# Single replacements in a minibinder against a Chloroflexota response regulatory domain

The target was a response regulatory domain-containing protein from Chloroflexota.

Target sequence: MTKHILVVDDKNELLHLMRRVLEDEEYQVSILQHGRETLARVKRDLPDLLILDLRLGDVSGQEILKQLRADPLTREVPVIVYTAAVLEAEQVSKLVAEQPGYYQGVHVVQKPFELTNLLALVQQVLNEPAH

Starting binder sequence: SESPEELRRRRAERVLVMTIEFLLIEDVFNAIEREGGEGYFTLEEQRAIRRALDDLRPILFAAKRRNGIN

The predicted pose of the binder on its target:
Amino acid sequence: MTKHILVVDDKNELLHLMRRVLEDEEYQVSILQHGRETLARVKRDLPDLLILDLRLGDVSGQEILKQLRADPLTREVPVIVYTAAVLEAEQVSKLVAEQPGYYQGVHVVQKPFELTNLLALVQQVLNEPAH
Amino acid sequence: SESPEELRRRRAERVLVMTIEFLLIEDVFNAIEREGGEGYFTLEEQRAIRRALDDLRPILFAAKRRNGIN
Repeated sequence: MTKHILVVDDKNELLHLMRRVLEDEEYQVSILQHGRETLARVKRDLPDLLILDLRLGDVSGQEILKQLRADPLTREVPVIVYTAAVLEAEQVSKLVAEQPGYYQGVHVVQKPFELTNLLALVQQVLNEPAH
Repeated sequence: SESPEELRRRRAERVLVMTIEFLLIEDVFNAIEREGGEGYFTLEEQRAIRRALDDLRPILFAAKRRNGIN
């Protein structure tokens, strides 16, 4: 069964290129440019993986992450967060480390990253058992 | 052996990867500028990096379009 990935990033050019790369790996991909729509979109579609930029211009990705984990419909959706902001990455990593069960399935990636390493992480996360 | 179509696909993939990685580096430099880039680069270095990024961007995007990406 084809896995569905939702990518959320306010940079339109990066969104479309990431979609192309992930589709070439045989995933079903949806993209979303406006961060404030993320929770509703995840509830509607229940993707197998969310890839989320922490800095979205209109809303904090960290707040979105907290909202996803607080909602029983979305709390099990795996999330890869990526960011160029060192302080935001540290804040999310600390949040996950303080409550590892509550934030299970959250992975943090800092930009710049090698694309092959991101693709390997995506495959790993999508093959992890859900609990 | 690689057919002409396979070669064209491989070349397009290399341009796609290069363009993505450029956008990621651009995002990192944008974050550095926001966080106080003088801890990382002198002001003159920051100006030179900004110029280099601005010069490279249209070249990469033109190559991307020529290779059928979009």

All structures and binding effects described here were predicted by computation, and none should be taken as an experimental result.

## Step 1: R57K

The predicted call on R57K was no difference from the starting design. R57, in the binder's second helix, formed a salt bridge with target E13, and lysine kept that pairing. Either positive side chain appeared able to serve this acidic partner. The starting design remained the best so far.

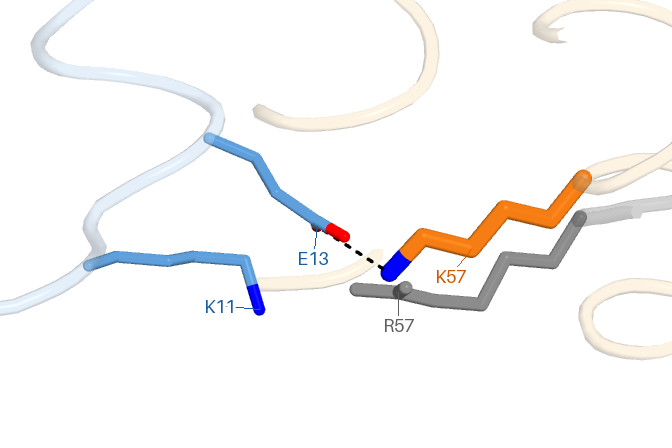
Binder R57K beside target K11 and E13, with the old side chain in gray, the new one in orange and the target's residues in blue. Dashes in these pictures mark polar contacts in a single prediction; the text counts only contacts that most of the models share.

## Step 2: L43E

Once L43E was made, the binder was expected to grip the target about as tightly as the best design so far. Neither leucine nor glutamate at this position in the second helix made lasting contact with the target, which probably explained why trading a hydrophobic group for a charge mattered so little. L43 was retained.

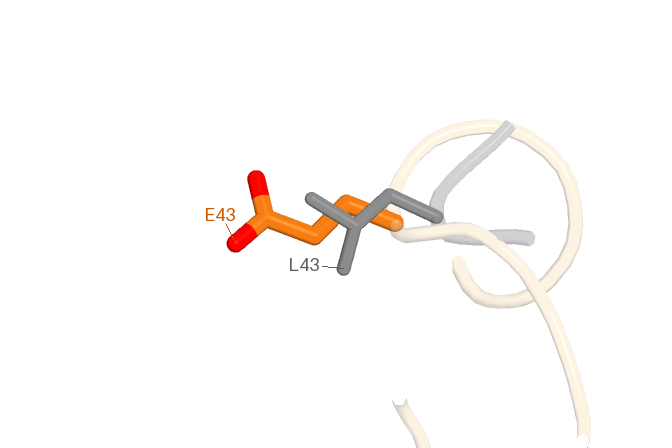
Binder L43E, with no target residue near enough to be drawn.

## Step 3: A31Q

Predicted binding with A31Q improved. A31, in the binder's first helix, rested against target A84. Glutamine preserved that contact, reached target A85 as well, and formed a hydrogen bond with target R55. The gain plausibly came from a side chain long enough to cover the small alanines while offering a polar tip to the arginine. A31Q was carried forward.

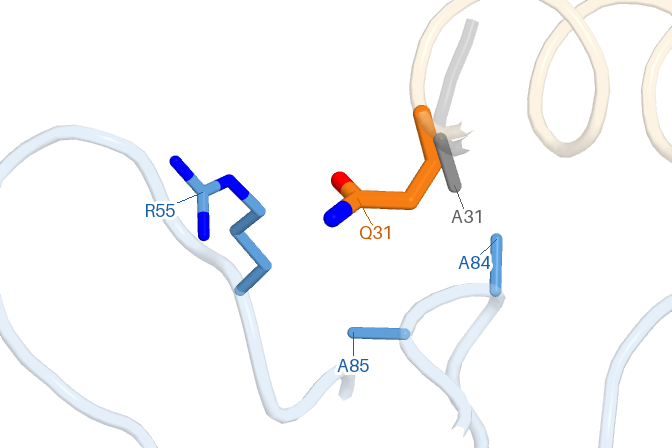
Binder A31Q with target R55, A84 and A85.

## Step 4: D27S

When D27S was introduced, the computed verdict for binding was severe impairment. D27, in the binder's first helix, lay against target K11 and formed a salt bridge with target K111, although it also sat near the like charge of target D53. The serine variant could not be placed reliably on the target, so its contacts were unknown. A reasonable inference was that a negative charge beside the lysines was worth more than any repulsion it caused. D27 stayed.

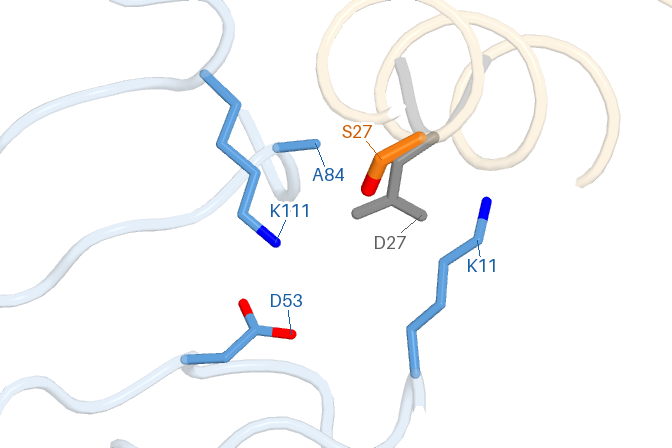
Binder D27S among target K11, D53, A84 and K111.

## Step 5: E21R

For E21R, the modelled call was no difference. E21, in the binder's first helix, made a hydrogen bond to the backbone of target L115. Arginine instead formed a salt bridge with target E114, while binder I20 lost its contact with target V21. The new attraction may have roughly offset what was given up, and the replacement was not adopted.

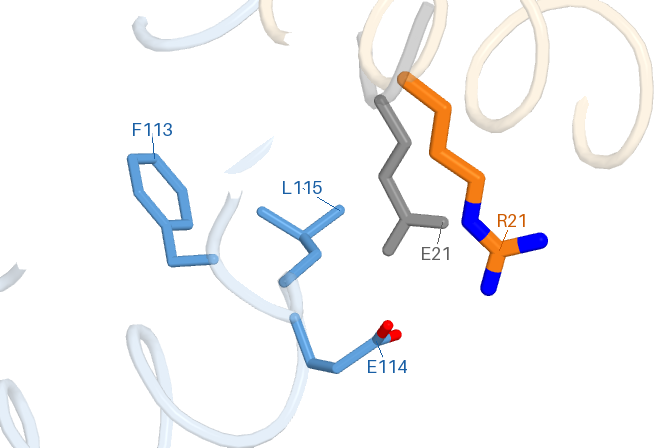
Binder E21R next to target F113, E114 and L115.

## Step 6: Q31E

With Q31E in place, the binder was predicted to hold the target about as firmly as the best design so far. Glutamate covered target A84 and A85 just as glutamine had, and the hydrogen bond to target R55 became a salt bridge. This suggested that reach and a polar tip mattered more at binder position 31 than a full charge. Q31 was kept.

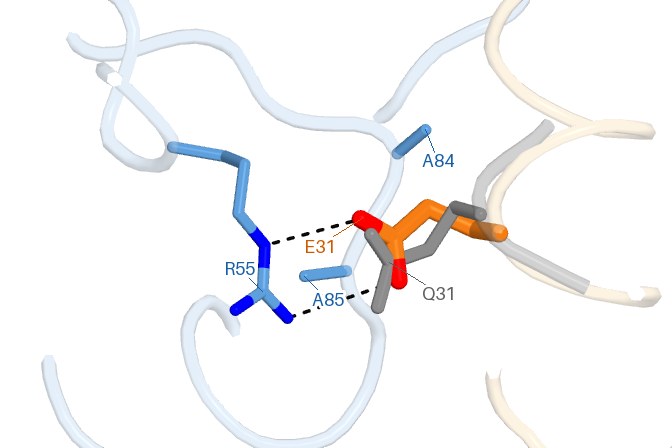
Binder Q31E with target R55, A84 and A85.

## Step 7: L16A

Modelled binding with L16A worsened. L16, in the binder's first helix, nestled against target L17, R20 and V21, whereas alanine only grazed the first two. Elsewhere, binder I20 gained contact with target M18, but binder R57 lost its salt bridge to target E13. A methyl group was probably too small to cover this largely hydrophobic patch of the target helix. L16 stayed.

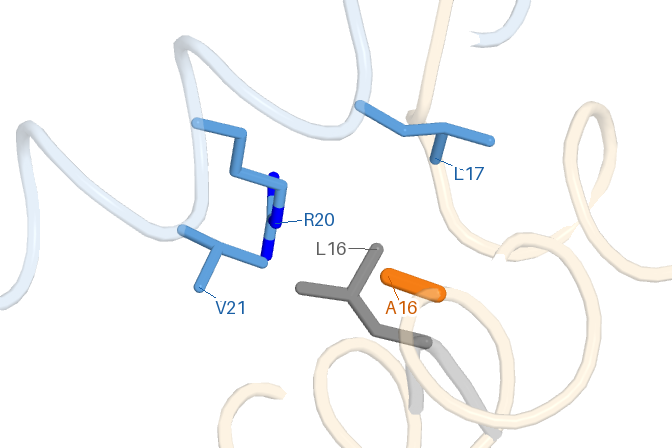
Binder L16A facing target L17, R20 and V21.

## Step 8: I69Q

On introducing I69Q, the predicted verdict for binding was impairment. I69, in the loop at the binder's C-terminal end, lightly brushed target L17 and R20, and glutamine kept no stable contact at all. Even that light nonpolar touch may have helped settle the tail against the target, while an amide would be more at home in water. I69 was retained.

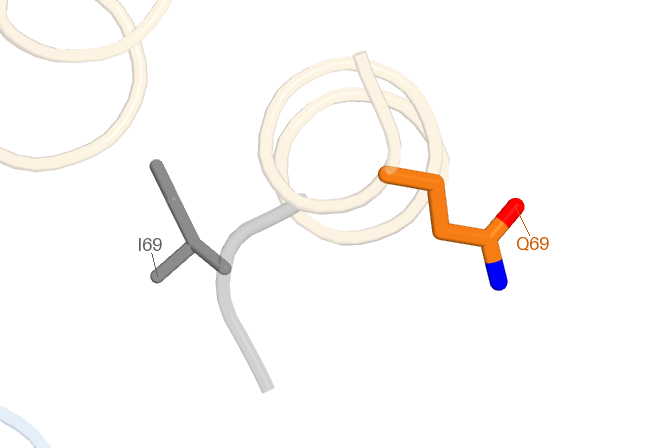
Binder I69Q, with the old binder superimposed on the new pose and no target residue close enough to be drawn.

## Step 9: L24F

The computed call on L24F was far worse. L24, in the binder's first helix, fitted among target L14, K111, P112 and F113. No trustworthy bound arrangement emerged for the phenylalanine variant. Since both side chains are hydrophobic, size and shape were the likely problem: a rigid aromatic ring may not have fitted a hollow that suited leucine. The replacement was dropped.

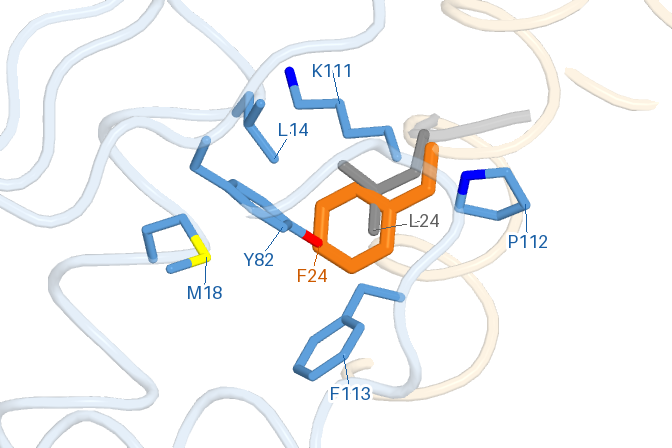
Binder L24F among target L14, M18, Y82, K111, P112 and F113.

## Step 10: K64A

After K64A was made, the binder's expected grip was about equal to that of the best design so far. K64, in the second helix, leaned on target L17, which alanine only skimmed. Binder I20 and F61 picked up contacts with target M18 and L17, respectively. Meanwhile, binder L16 lost target L17 and V21, and binder L24 lost target L14. These shifts may have balanced out, and the lysine did not seem essential. The design kept K64.

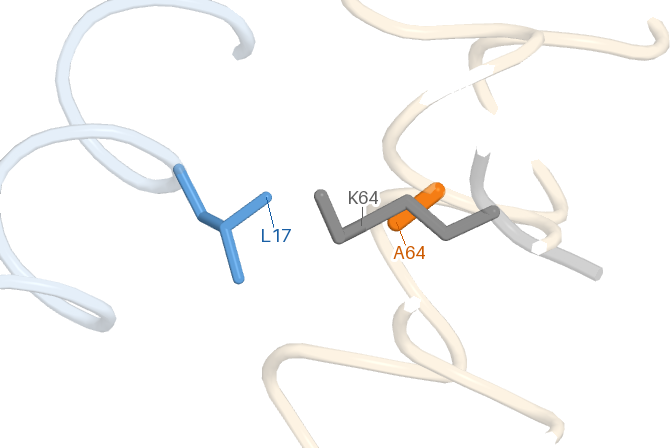
Binder K64A beside target L17.

## Step 11: N70D

Predicted binding with N70D held steady. Neither asparagine nor aspartate at the tip of the binder's terminal loop engaged the target consistently, so the added charge presumably faced solvent. Binder I25 gained a contact with target P112, without evident benefit. N70 remained.

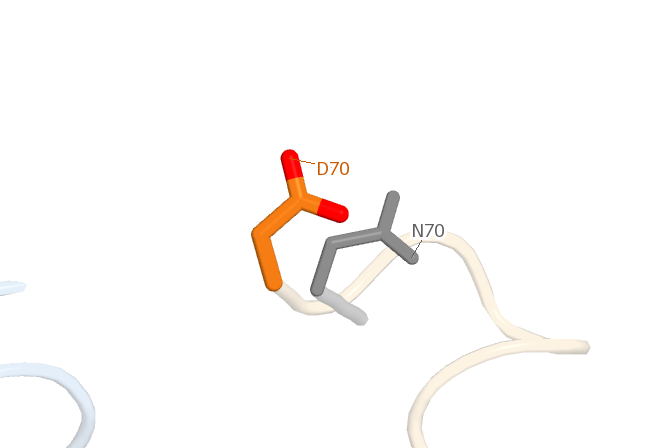
Binder N70D, with no target residue within drawing range.

## Step 12: E21V

When E21V was introduced, the modelled verdict for binding was severe impairment. Valine's side chain could not make the hydrogen bond from binder E21 to the backbone of target L115, and the variant had no dependable placement on the target. Losing that bond was unlikely to be the whole reason, because arginine had also given it up and was tolerated. Glutamate and arginine are both long, polar and comfortable in helices, while valine is short, nonpolar and branched near the backbone. Any of those differences might have mattered. E21 stayed.

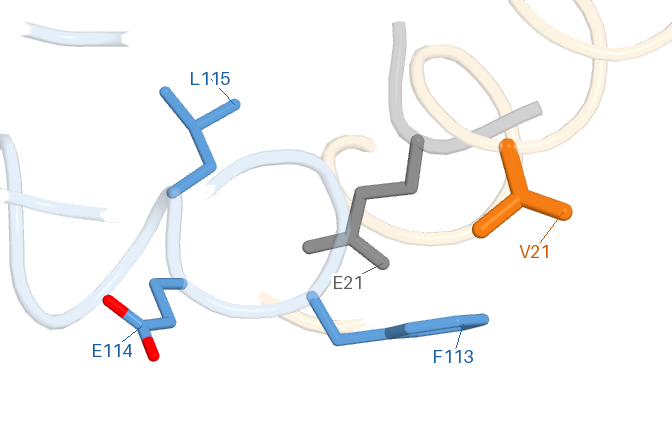
Binder E21V next to target F113, E114 and L115.

## Step 13: E13R

For E13R, the predicted call was far better. The binder's E13, in its first helix, had no persistent contact with the target, but arginine reached target E25 and formed a salt bridge. With target D24 adjacent, this end of the target helix was acidic, so reversing the binder's charge probably turned an unfavorable approach into an attractive one. E13R joined A31Q in the best design so far.

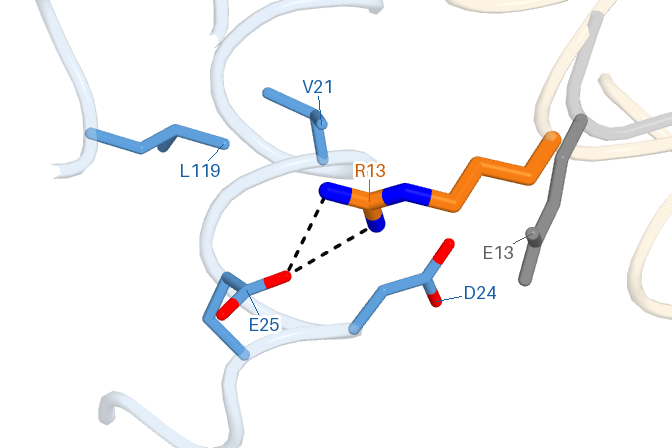
Binder E13R with target V21, D24, E25 and L119.

## Step 14: F61P

Once F61P was made, the binder was expected to grip the target far more loosely than the best design so far. F61, in the second helix, lay against target E13. Proline lost that contact, and binder K64 also came away from target L17. Because proline lacks the backbone amide hydrogen that helices rely on, distortion of the helix may have compounded the loss of the aromatic ring. F61 was retained.

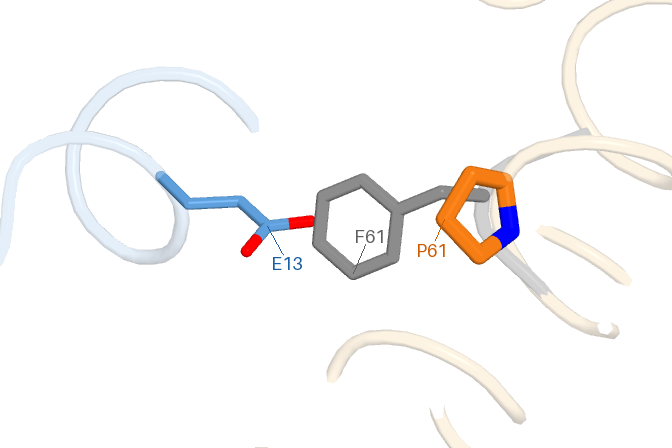
Binder F61P opposite target E13.

## Step 15: R34E

Computed binding with R34E was essentially unchanged. R34, in the binder's first helix, touched target R55, bringing two positive charges together. Glutamate turned that encounter into a salt bridge, so the contacts alone did not explain the lack of gain. Surrounding water may have softened both the repulsion and the attraction. The replacement was not carried forward.

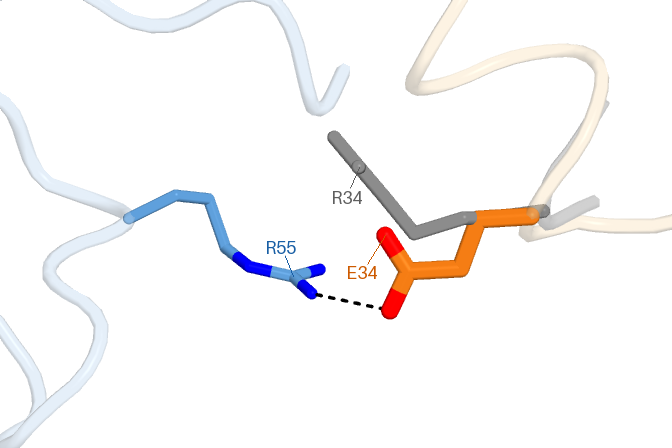
Binder R34E beside target R55.

## Step 16: I69W

With I69W introduced, the predicted verdict for binding was no change. In the best design so far, I69 in the binder's terminal loop rested on target R20. Tryptophan kept that contact and extended to target D24, which also gained a salt bridge from binder R13. Taken with I69Q, this suggested that the position benefited from a hydrophobic side chain but gained little from extra bulk. I69 stayed.

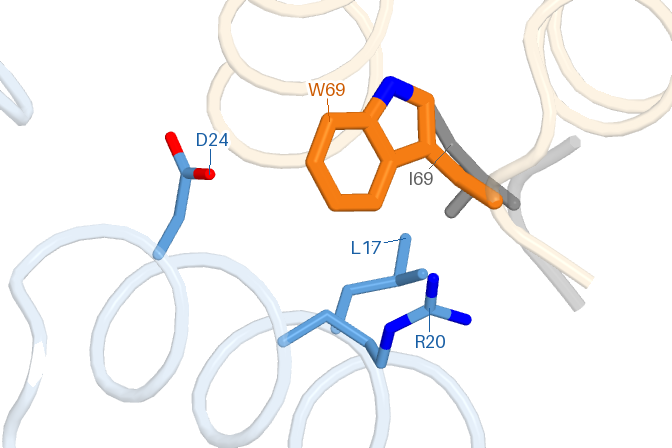
Binder I69W with target L17, R20 and D24.

## Step 17: I25Q

The modelled call on I25Q was far worse. I25, in the binder's first helix, made only glancing contact with target P112, and the glutamine variant could not be positioned with confidence. So faint a contact did not account for so large a loss. Isoleucine may instead have supported the binder's own fold, and it was kept.

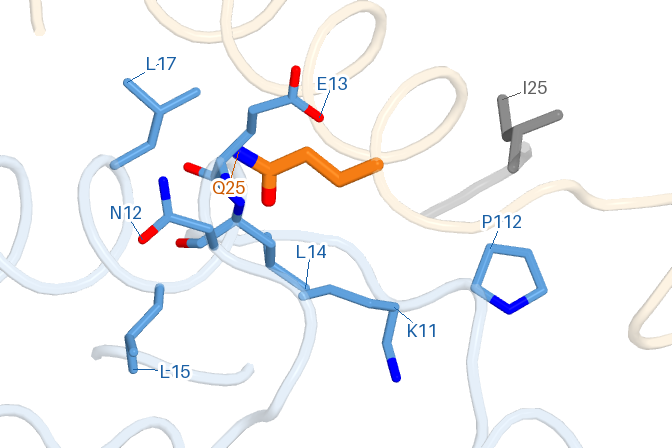
Binder I25Q, with the variant superimposed on the earlier design's pose, near target residues including K11, L14 and P112.

## The resulting design

The best design overall carried E13R and A31Q, and it was predicted to bind far better than the starting design, with a confidently modelled interface.

Final binder sequence: SESPEELRRRRARRVLVMTIEFLLIEDVFNQIEREGGEGYFTLEEQRAIRRALDDLRPILFAAKRRNGIN

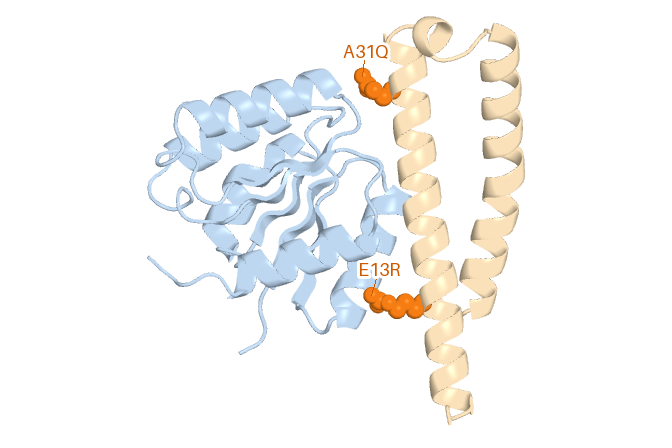
The whole final complex, with the target in pale blue, the binder in pale orange and the side chains changed by E13R and A31Q as orange spheres.

## What this target wanted from a binder

The predictions favored an aliphatic face on the binder's first helix. Binder L16, T19, I20 and L23 lined the target helix around L14, L17 and V21, while binder L24 and V28 met the target loop around K111 and P112. Of these positions, only 16 and 24 were varied, and leucine was preferred over a smaller side chain at 16 and an aromatic one at 24.

Around that face, the predictions favored polar groups matched to the target: a positive residue at binder position 13 for target E25, and an acidic one at 27 for target K111. Position 31 did better with a long polar side chain over target A84 and A85, although the hydrogen bond to target R55 was absent from the final model. Position 21 accepted a long polar side chain of either charge. Support came from arginine or lysine at 57 and phenylalanine at 61, both facing target E13, and from a hydrophobic residue at 69 against target R20.

The predictions argued against valine at binder position 21, glutamine at 25 or 69, serine at 27 and proline within the second helix at 61. They also gave no automatic reward for a new salt bridge: those formed at binder positions 21, 31 and 34 left predicted binding about the same, whereas the one from position 13 to target E25 accompanied a large gain.